# Interface substitutions in an antibody Fv directed at a Mucorales protein

A tyrosine stands out at this binding site, set on a strand of the target near two isoleucines and an alanine-containing loop. The target is annotated as the cAMP-dependent protein kinase catalytic subunit from Mucorales, and the sequence may represent a single domain.

Target sequence: MSSNYIVTFKKDTPDHVIEEEVKKVEQSGCTIKHRYNAAIKGFSVEVPDEHVSTLSFKGEHVNGVEADGEVTTQGKALLQ

Starting Fv: VH: QVQLQESGPGLVKPSQTLSLTCSFSGFSVNSNLFFLGWIRQPSGKGLEWLAYITLYDDENYNPSLKSRLTISKDTSKNQVSLKITSVTAADTAVYFCARSKHFHKFYWGQGTLVTVSS VL: DIQMTQSTSSLSASVGDRVTITCRASQRVGDALAWYQQKPGKAVKLLIYYASELQSGVPSRFSGSGSGTDYTLTISSLQQEDFATYFCQQVYSDPFTFGQGTKLEIK

Predicted complex (target, then binder):
């Protein structure tokens, strides 16, 4: 089972910081679905339940994490 | 269900300021991904994006019009407003309010016609 | 500004026809492309987002394709209710811009 999220960054976040987060997320076995590069910067990501415990979207540059559709019970932990 | 309702003056004289309000209901502003904005369509012509405002109060304006546009929001009234100064007949159009919860999915109001005429 | 061009302003077609509407961007917009349907007196309706994703509640006869600069909206078997004006929109960069629209009329 997987859940989808949109992770956004503060508007002044350097691009290399966002790219580092993308790499970290992909290395954790998650799939980047879309990149956002205009009004808001960030990405959408699919996270399998088995990878939820290894992830955190709490970096200083992160603006928010929101559900993109239905979220599993385990997946709710990432919405904080 | 999210509702968007445009309100405008209907008729405005040239050189005056056009003021538009979009009232929204049926959604909580608990998402930091919302954009609220304005699009217009002159009769028989194409669509033109005017401005948007984010929940972080970032304002973005169409560069060709930005000197005449002001967008603002009043969260206590659930409203987003647009002002266009120094209007001419070229500003006659149907004005739409729009919002987006997913950066690439926009939902539009029904539109309100504004005519600029003497 | 990214210019979106719909080279055909009007198409005539019959119920049951396969219809293709094209949209060209002046520079690459990736999957940041949407398609809308507009009928007089009705709200503008989102059909396709992310270039190819079908919006919930939109009939499966609608599909979108394309990447880079060339995009198409396809209606596989035209229905009476599909006679409308269709536009594309890029949401790749500010200001978001629209194609001029393609009016689909009954032959």
């Amino acid at each position: 089972m997987s859940s989808n999220y949109i992770v956004t960054f503060k508007k002044d976040t350097p691009d290399h910081v966002i790219e580092e987060e993308v790499k970290k997320v992909e290395q954790s076995g998650c799939t980047i679905k879309h990149r956002y590069n205009a009004a808001i910067k960030g990405f959408s990501v699919e996270v399998p339940d088995e990878h939820v415990s290894t992830l955190s979207f709490k970096g200083e540059h992160v603006n928010g994490v929101e559900a993109d559709g239905e979220v599993t019970t385990q997946g709710k932990a990432l919405l904080q | 269900q999210v509702q968007l309702q445009e309100s405008g003056p209907g008729l405005v004289k040239p050189s005056q300021t056009l003021s538009l309000t979009c009232s929204f209901s049926g959604f909580s502003v608990n998402s930091n991904l919302f954009f609220l904005g304005w699009i217009r369509q002159p009769s028989g012509k194409g669509l033109e994006w005017l401005a948007y405002i984010t929940l972080y109060d970032d304002e973005n304006y169409n560069p060709s019009l930005k000197s005449r546009l002001t967008i603002s929001k009043d969260t206590s009234k659930n409203q987003v407003s647009l002002k266009i100064t120094s209007v001419t007949a070229a500003d006659t159009a149907v004005y739409f309010c729009a919002r987006s919860k997913h950066f690439h999915k926009f939902y539009w109001g029904q539109g309100t016609l504004v005519t600029v005429s003497s | 500004d990214i210019q979106m061009t719909q080279s055909t302003s009007s198409l005539s077609a019959s119920v049951g026809d396969r219809v293709t509407i094209t949209c060209r961007a002046s520079q690459r917009v990736g999957d940041a492309l949407a398609w809308y349907q507009q009928k007089p007196g009705k709200a503008v309706k989102l059909l396709i987002y992310y270039a190819s994703e079908l919006q919930s509640g939109v009939p499966s006869r609608f599909s979108g394709s394309g990447s880079g600069t060339d995009y198409t909206l396809t209606i596989s078997s035209l229905q009476q209710e599909d006679f409308a004006t269709y536009f594309c929109q890029q949401v790749y960069s500010d200001p978001f811009t629209f194609g001029q629209g393609t009016k689909l009329e009954i032959k």

Every structure and outcome here reflects how a structure prediction model sees the interface, and none is a laboratory measurement. Residues are numbered sequentially along each chain, without an antibody numbering scheme. Each mutant is made from and compared with the working design, the best so far, which is initially the starting Fv.

## 1. Light-chain Tyr50Gly and Ser93Asp

Light-chain Tyr50Gly with Ser93Asp is predicted to leave binding about the same, so the starting Fv stays. In CDR-L2, Tyr50 rests against target His34 and Tyr36 and hydrogen-bonds to the latter, whereas glycine only grazes His34. Position 93 in CDR-L3 remains marginal. Two heavy-chain contacts with target Glu66 also disappear, and the contacts do not explain why these losses are tolerated.

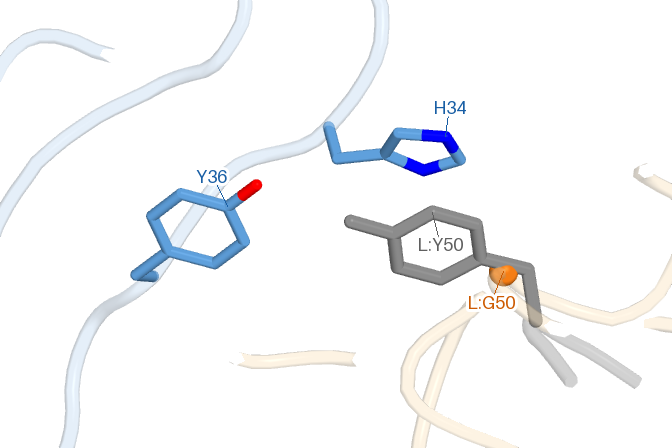
Light-chain Tyr50Gly, with the old side chain in gray, the new residue in orange and target His34 and Tyr36 in blue. Dashes in these pictures mark polar contacts in a single prediction; the description keeps to bonds found in a majority of the models.

## 2. Heavy-chain Leu33Tyr and light-chain Tyr50Asn

Predicted binding changes little with heavy-chain Leu33Tyr and light-chain Tyr50Asn, and neither is kept. Leu33 in CDR-H1 covers target Ile6, Thr8 and Glu66, but tyrosine finds no stable partner. Asn50 gives up target Tyr36 and hydrogen-bonds to His34. New packing by heavy-chain Phe34 and Thr54, against target Ile6 and Ile40 respectively, may offset the losses.

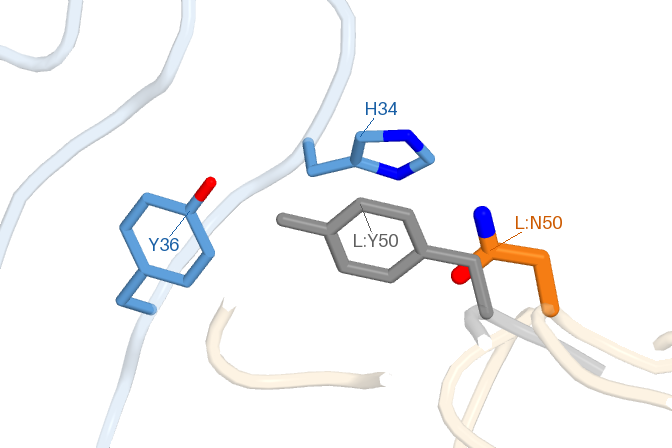
Light-chain Tyr50Asn beside target His34 and Tyr36.

## 3. Heavy-chain Leu33Ala and Tyr52Met

Heavy-chain Leu33Ala and Tyr52Met together have no clear effect on predicted binding and are set aside. Alanine loses the leucine's contacts, and methionine in CDR-H2 only brushes target Ala39, where tyrosine packs. Heavy-chain Phe34 and Thr54 again reach the target isoleucines, while light-chain Asp94 hydrogen-bonds to the Ala39 backbone, suggesting similar compensation.

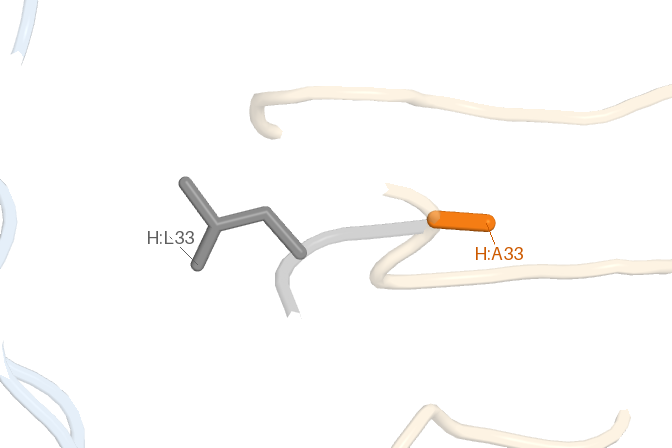
Heavy-chain Leu33Ala, with the old binder overlaid on the new pose and no target residue near enough to draw.

## 4. Heavy-chain Tyr56Met and light-chain Tyr92Pro

Combining heavy-chain Tyr56Met with light-chain Tyr92Pro is predicted to impair binding, and the mutant is dropped. Tyr56 in CDR-H2 touches and hydrogen-bonds to target Asn63, while Tyr92 in CDR-L3 skims target Asn37 and Ala38. The mutant cannot be placed reliably, so its contacts are unknown. Removing a hydroxyl or constraining the loop with proline could each contribute.

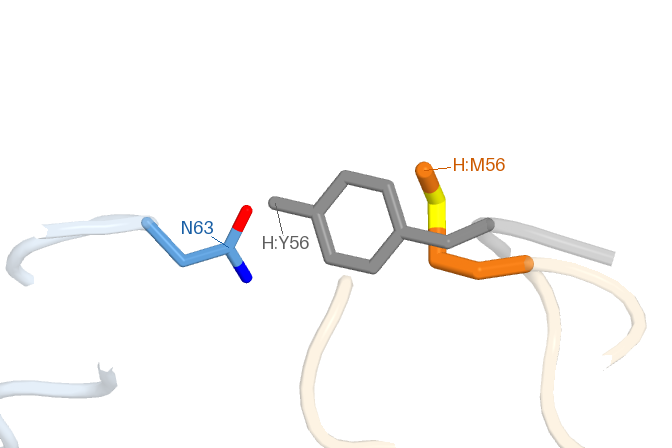
Heavy-chain Tyr56Met near target Asn63.

## 5. Heavy-chain Asn32Pro and Phe103Pro

Heavy-chain Asn32Pro with Phe103Pro is predicted to improve binding, and this mutant becomes the working design. In CDR-H1, position 32 trades a backbone hydrogen bond to target Glu66 for packing against Gly64 and Glu66. In CDR-H3, Pro103 retains the phenylalanine's contacts with target Ile6, Tyr36 and Ile40, losing Thr8. Elsewhere, light-chain Phe96 gains target Ala39, and heavy-chain Tyr56 loses its hydrogen bond. The prolines may stiffen their loops in suitable shapes, though their contributions are not separated.

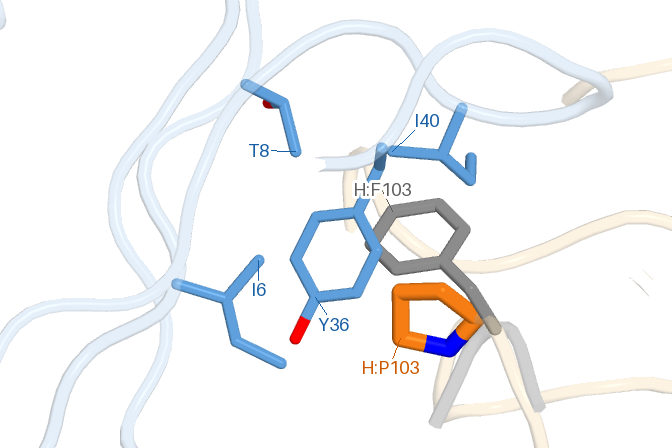
Heavy-chain Phe103Pro among target Ile6, Thr8, Tyr36 and Ile40.

## 6. Light-chain Val91Tyr and Tyr92Ile

Light-chain Val91Tyr and Tyr92Ile are jointly predicted to diminish binding and are not retained. Both CDR-L3 positions have only glancing contact around target Ala38, before and after. The pose shifts, however: heavy-chain Ser31 and Pro32 lose target Glu66, while heavy-chain Phe34 and His102 reach target Ile6. The cost may therefore be indirect.

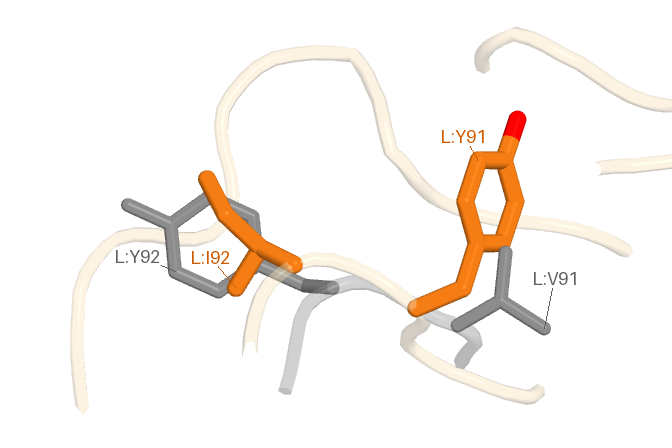
Light-chain Val91Tyr and Tyr92Ile, with no target residue near enough to draw.

## 7. Heavy-chain Pro32Gln and light-chain Val91Ile

With heavy-chain Pro32Gln and light-chain Val91Ile, predicted binding holds roughly steady, and the working design stands. Glutamine gives up the proline's packing against target Gly64 and Glu66, while position 91 still skims target Ala38. The pose shifts, heavy-chain Phe34 replacing Leu33 against target Ile6. Pro32 thus appears dispensable in this setting.

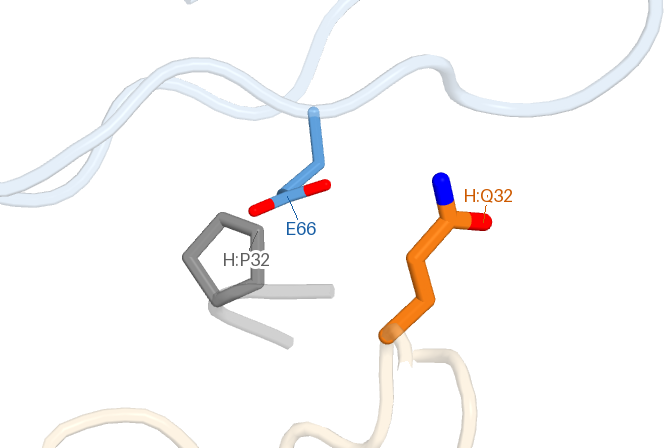
Heavy-chain Pro32Gln near target Glu66, with the old binder overlaid on the new pose.

## 8. Heavy-chain Phe35Val and light-chain Phe96Leu

Heavy-chain Phe35Val plus light-chain Phe96Leu is predicted to boost binding, and both substitutions are carried forward. Valine in CDR-H1 meets target Ala39 and Ile40, as phenylalanine does. Leucine in CDR-L3 merely grazes target Ala38, where the ring lies against both alanines, and heavy-chain Ser31 loses its hydrogen bond to target Glu66. These contacts do not explain the gain, although smaller side chains might accommodate the target loop more easily.

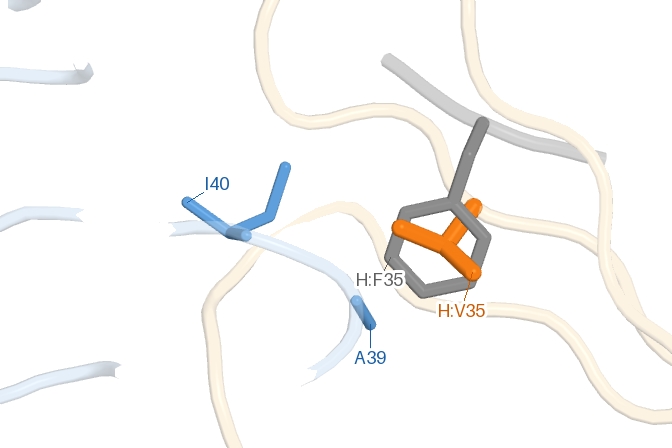
Heavy-chain Phe35Val beside target Ala39 and Ile40.

## 9. Light-chain Asp31Ser and Tyr50His

Little change in binding is predicted for light-chain Asp31Ser with Tyr50His, and the pair is not adopted. Serine in CDR-L1 preserves the aspartate's hydrogen bond to target His34. His50 keeps the packing against target His34 and Tyr36 and hydrogen-bonds to both, so one polar ring plausibly stands in for another.

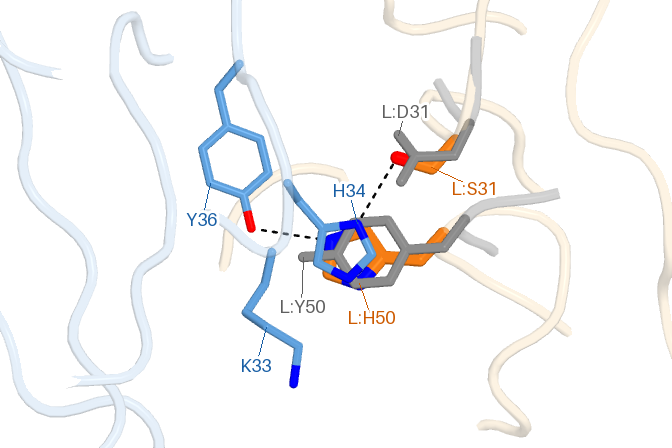
Light-chain Asp31Ser and Tyr50His near target Lys33, His34 and Tyr36.

## 10. Heavy-chain Tyr52Arg and light-chain Asp94Ser

The mutant carrying heavy-chain Tyr52Arg and light-chain Asp94Ser is predicted to impair binding and is discarded. In the working design, Tyr52 both leans on target Ala39 and hydrogen-bonds to its backbone; arginine keeps only the bond. Ser94 in CDR-L3 touches target Ala38 more lightly than aspartate, and heavy-chain Val35 loses target Ile40. Looser packing along this loop is a likely cause.

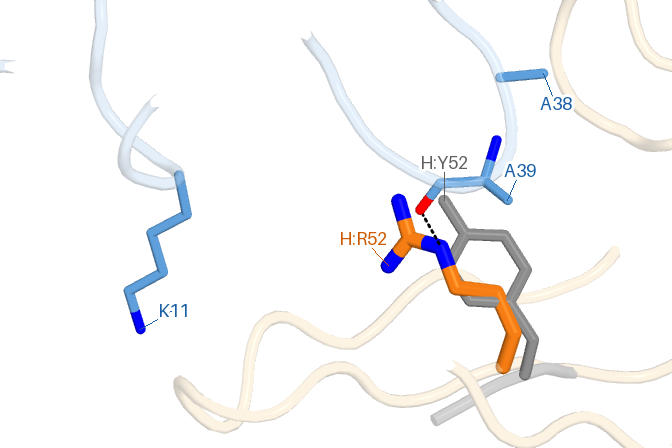
Heavy-chain Tyr52Arg near target Lys11, Ala38 and Ala39.

## 11. Heavy-chain Tyr52Met and light-chain Tyr50Val

Heavy-chain Tyr52Met paired with light-chain Tyr50Val is predicted to diminish binding, so neither is kept. Methionine contacts target Ala39 without the backbone hydrogen bond. Valine retains target His34 but loses Tyr36, and heavy-chain Pro103 loses target Ile6. Tyr52Met is tolerated in mutant 3, whose parent lacks that hydrogen bond, so either the background or the accompanying substitution may make the difference.

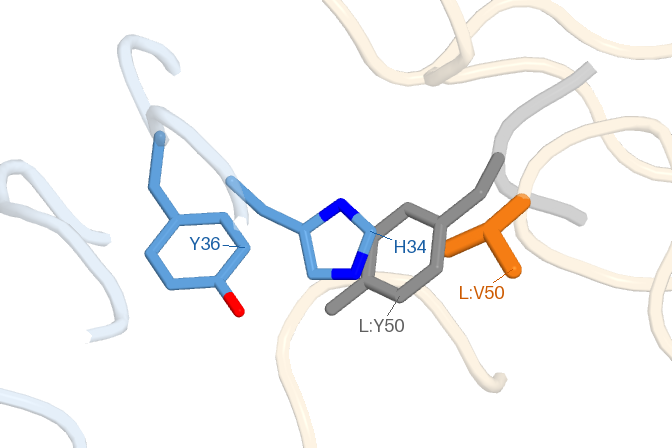
Light-chain Tyr50Val beside target His34 and Tyr36.

## 12. Light-chain Asp31Leu and Tyr50Ser

Together, light-chain Asp31Leu and Tyr50Ser are predicted to impair binding and are dropped. Leucine replaces a hydrogen bond to target His34 with packing, while serine loses target Tyr36 and scarcely reaches His34. Heavy-chain Tyr52 also loses its bond to target Ala39. Since mutant 1 tolerates removal of the Tyr50 ring, the accumulated loss of hydrogen bonds may matter more than the ring alone.

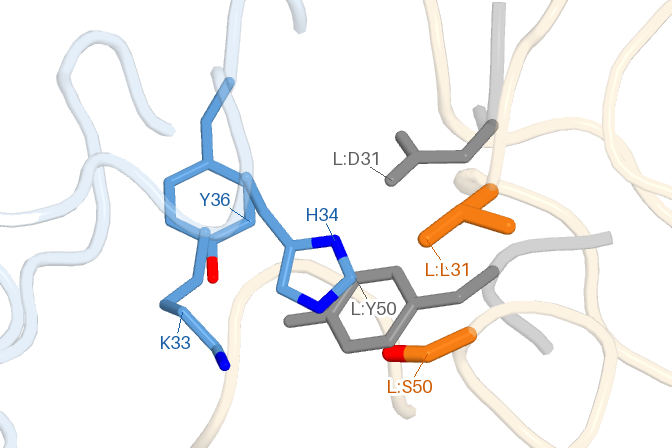
Light-chain Asp31Leu and Tyr50Ser near target Lys33, His34 and Tyr36.

## 13. Heavy-chain Asp58Gly and Pro103Leu

Heavy-chain Asp58Gly with Pro103Leu is predicted to diminish binding, leaving the working design unchanged. Glycine removes the CDR-H2 aspartate's contact with target Lys11. Leucine leaves the patch formed by target Ile6, Tyr36 and Ile40 and only brushes Ala38. Either loss could contribute, but hydrophobicity alone seems insufficient to seat position 103.

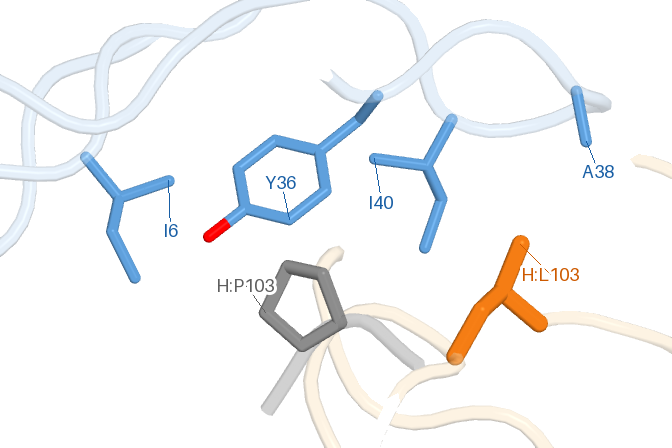
Heavy-chain Pro103Leu with target Ile6, Tyr36, Ala38 and Ile40.

## 14. Heavy-chain His102Met and Pro103Trp

Introducing heavy-chain His102Met and Pro103Trp is predicted to impair binding severely, and both are rejected. In CDR-H3, methionine exchanges the histidine's hydrogen bond to target Asp68 for contact with Ile6. Tryptophan lies on target Ala38 and Ala39, away from the proline's patch, and light-chain Tyr50 stops packing against target Tyr36. Losing a polar and a hydrophobic anchor together may explain the large effect.

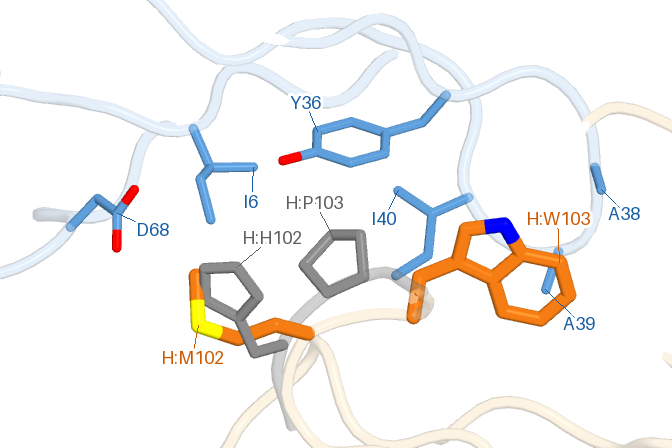
Heavy-chain His102Met and Pro103Trp with target Ile6, Tyr36, Ala38, Ala39, Ile40 and Asp68.

## 15. Heavy-chain Leu55Phe and His102Lys

Heavy-chain Leu55Phe and His102Lys are together predicted to improve binding, and both enter the working design. Lysine turns the hydrogen bond with target Asp68 into a salt bridge, being more reliably charged than histidine. Position 55 in CDR-H2 has no lasting target contact with either side chain. The charge pair is the more evident explanation, although no mutant isolates it.

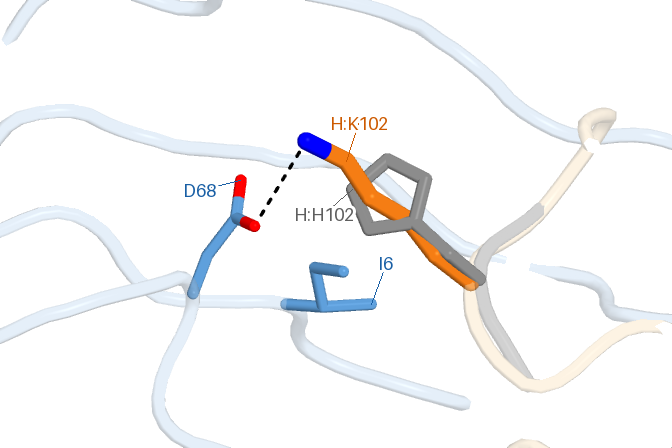
Heavy-chain His102Lys near target Ile6 and Asp68.

## 16. Heavy-chain Tyr52Phe and Thr54Gly

The combination of heavy-chain Tyr52Phe and Thr54Gly is predicted to diminish binding and is not kept. Phenylalanine still rests on target Ala39 but lacks the hydroxyl that bonds to its backbone. Glycine loses the threonine's faint contact there and may loosen CDR-H2. A new hydrogen bond from light-chain Asp94 to the same backbone apparently does not compensate.

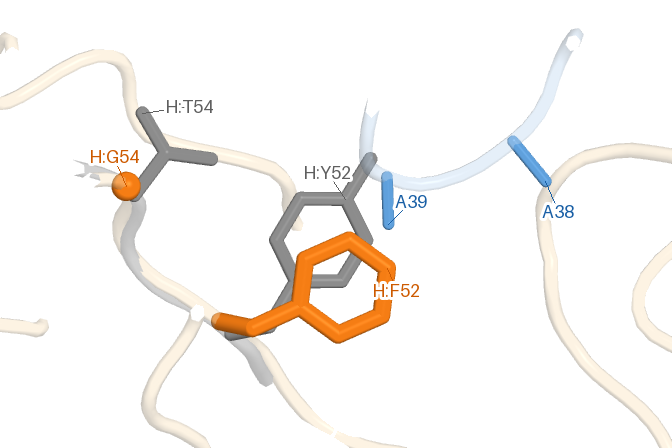
Heavy-chain Tyr52Phe and Thr54Gly beside target Ala38 and Ala39.

## 17. Heavy-chain Pro103Ile and His104Phe

Heavy-chain Pro103Ile with His104Phe is predicted to diminish binding sharply, and the working design stands. Isoleucine keeps target Tyr36 and Ile40 but loses Ile6. Phe104 retains the histidine's contact with Tyr36 and adds target Ala38 and Ala39. These contacts hardly account for so large a decline, which may involve the loss of proline's constraint on CDR-H3.

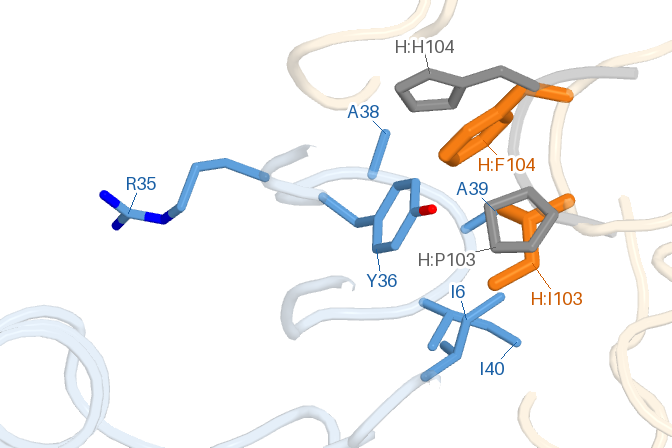
Heavy-chain Pro103Ile and His104Phe with target Ile6, Arg35, Tyr36, Ala38, Ala39 and Ile40.

## Final design

Mutant 15 is the best overall, carrying heavy-chain Asn32Pro, Phe35Val, Leu55Phe, His102Lys and Phe103Pro, plus light-chain Phe96Leu. This set is predicted to improve binding greatly over the starting Fv, with moderate confidence in the modelled interface.

Final Fv: VH: QVQLQESGPGLVKPSQTLSLTCSFSGFSVNSPLFVLGWIRQPSGKGLEWLAYITFYDDENYNPSLKSRLTISKDTSKNQVSLKITSVTAADTAVYFCARSKKPHKFYWGQGTLVTVSS VL: DIQMTQSTSSLSASVGDRVTITCRASQRVGDALAWYQQKPGKAVKLLIYYASELQSGVPSRFSGSGSGTDYTLTISSLQQEDFATYFCQQVYSDPLTFGQGTKLEIK

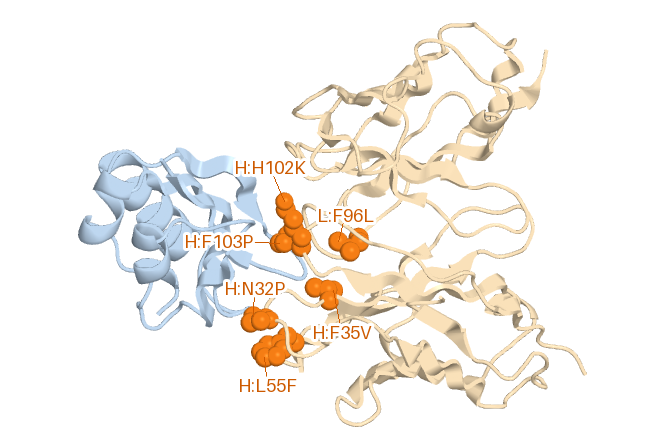
The final complex, with the target in pale blue, the binder in pale orange and side chains differing from the start as orange spheres.

## What the predictions favor

Because all substitutions come in pairs, preferences at single positions are inferences. In CDR-H3, the predictions favor a compact, rigid proline at heavy-chain 103 against target Ile6, Tyr36 and Ile40. It is flanked by a positively charged lysine at 102 facing target Asp68 and a histidine at 104 on target Tyr36.

Along the target's alanine loop, they favor tyrosine at heavy-chain 52, which supplies both packing and a hydrogen bond to the backbone, with modest aliphatic residues at heavy-chain 35 and light-chain 96. Target His34 and Tyr36 are well served by a hydrogen-bonding residue at light-chain 31 and a polar ring at light-chain 50, although the starting Fv tolerates losing that ring. Heavy-chain 32 and 33, near target Glu66, appear more permissive.

The changes to avoid, on this evidence, are leucine, isoleucine or tryptophan at heavy-chain 103, and replacements at heavy-chain 52 that keep only one of the tyrosine's roles. Caution also applies to replacing light-chain Tyr92 and to removing the polar side chains that face target Lys11, His34, Asn63 and Asp68.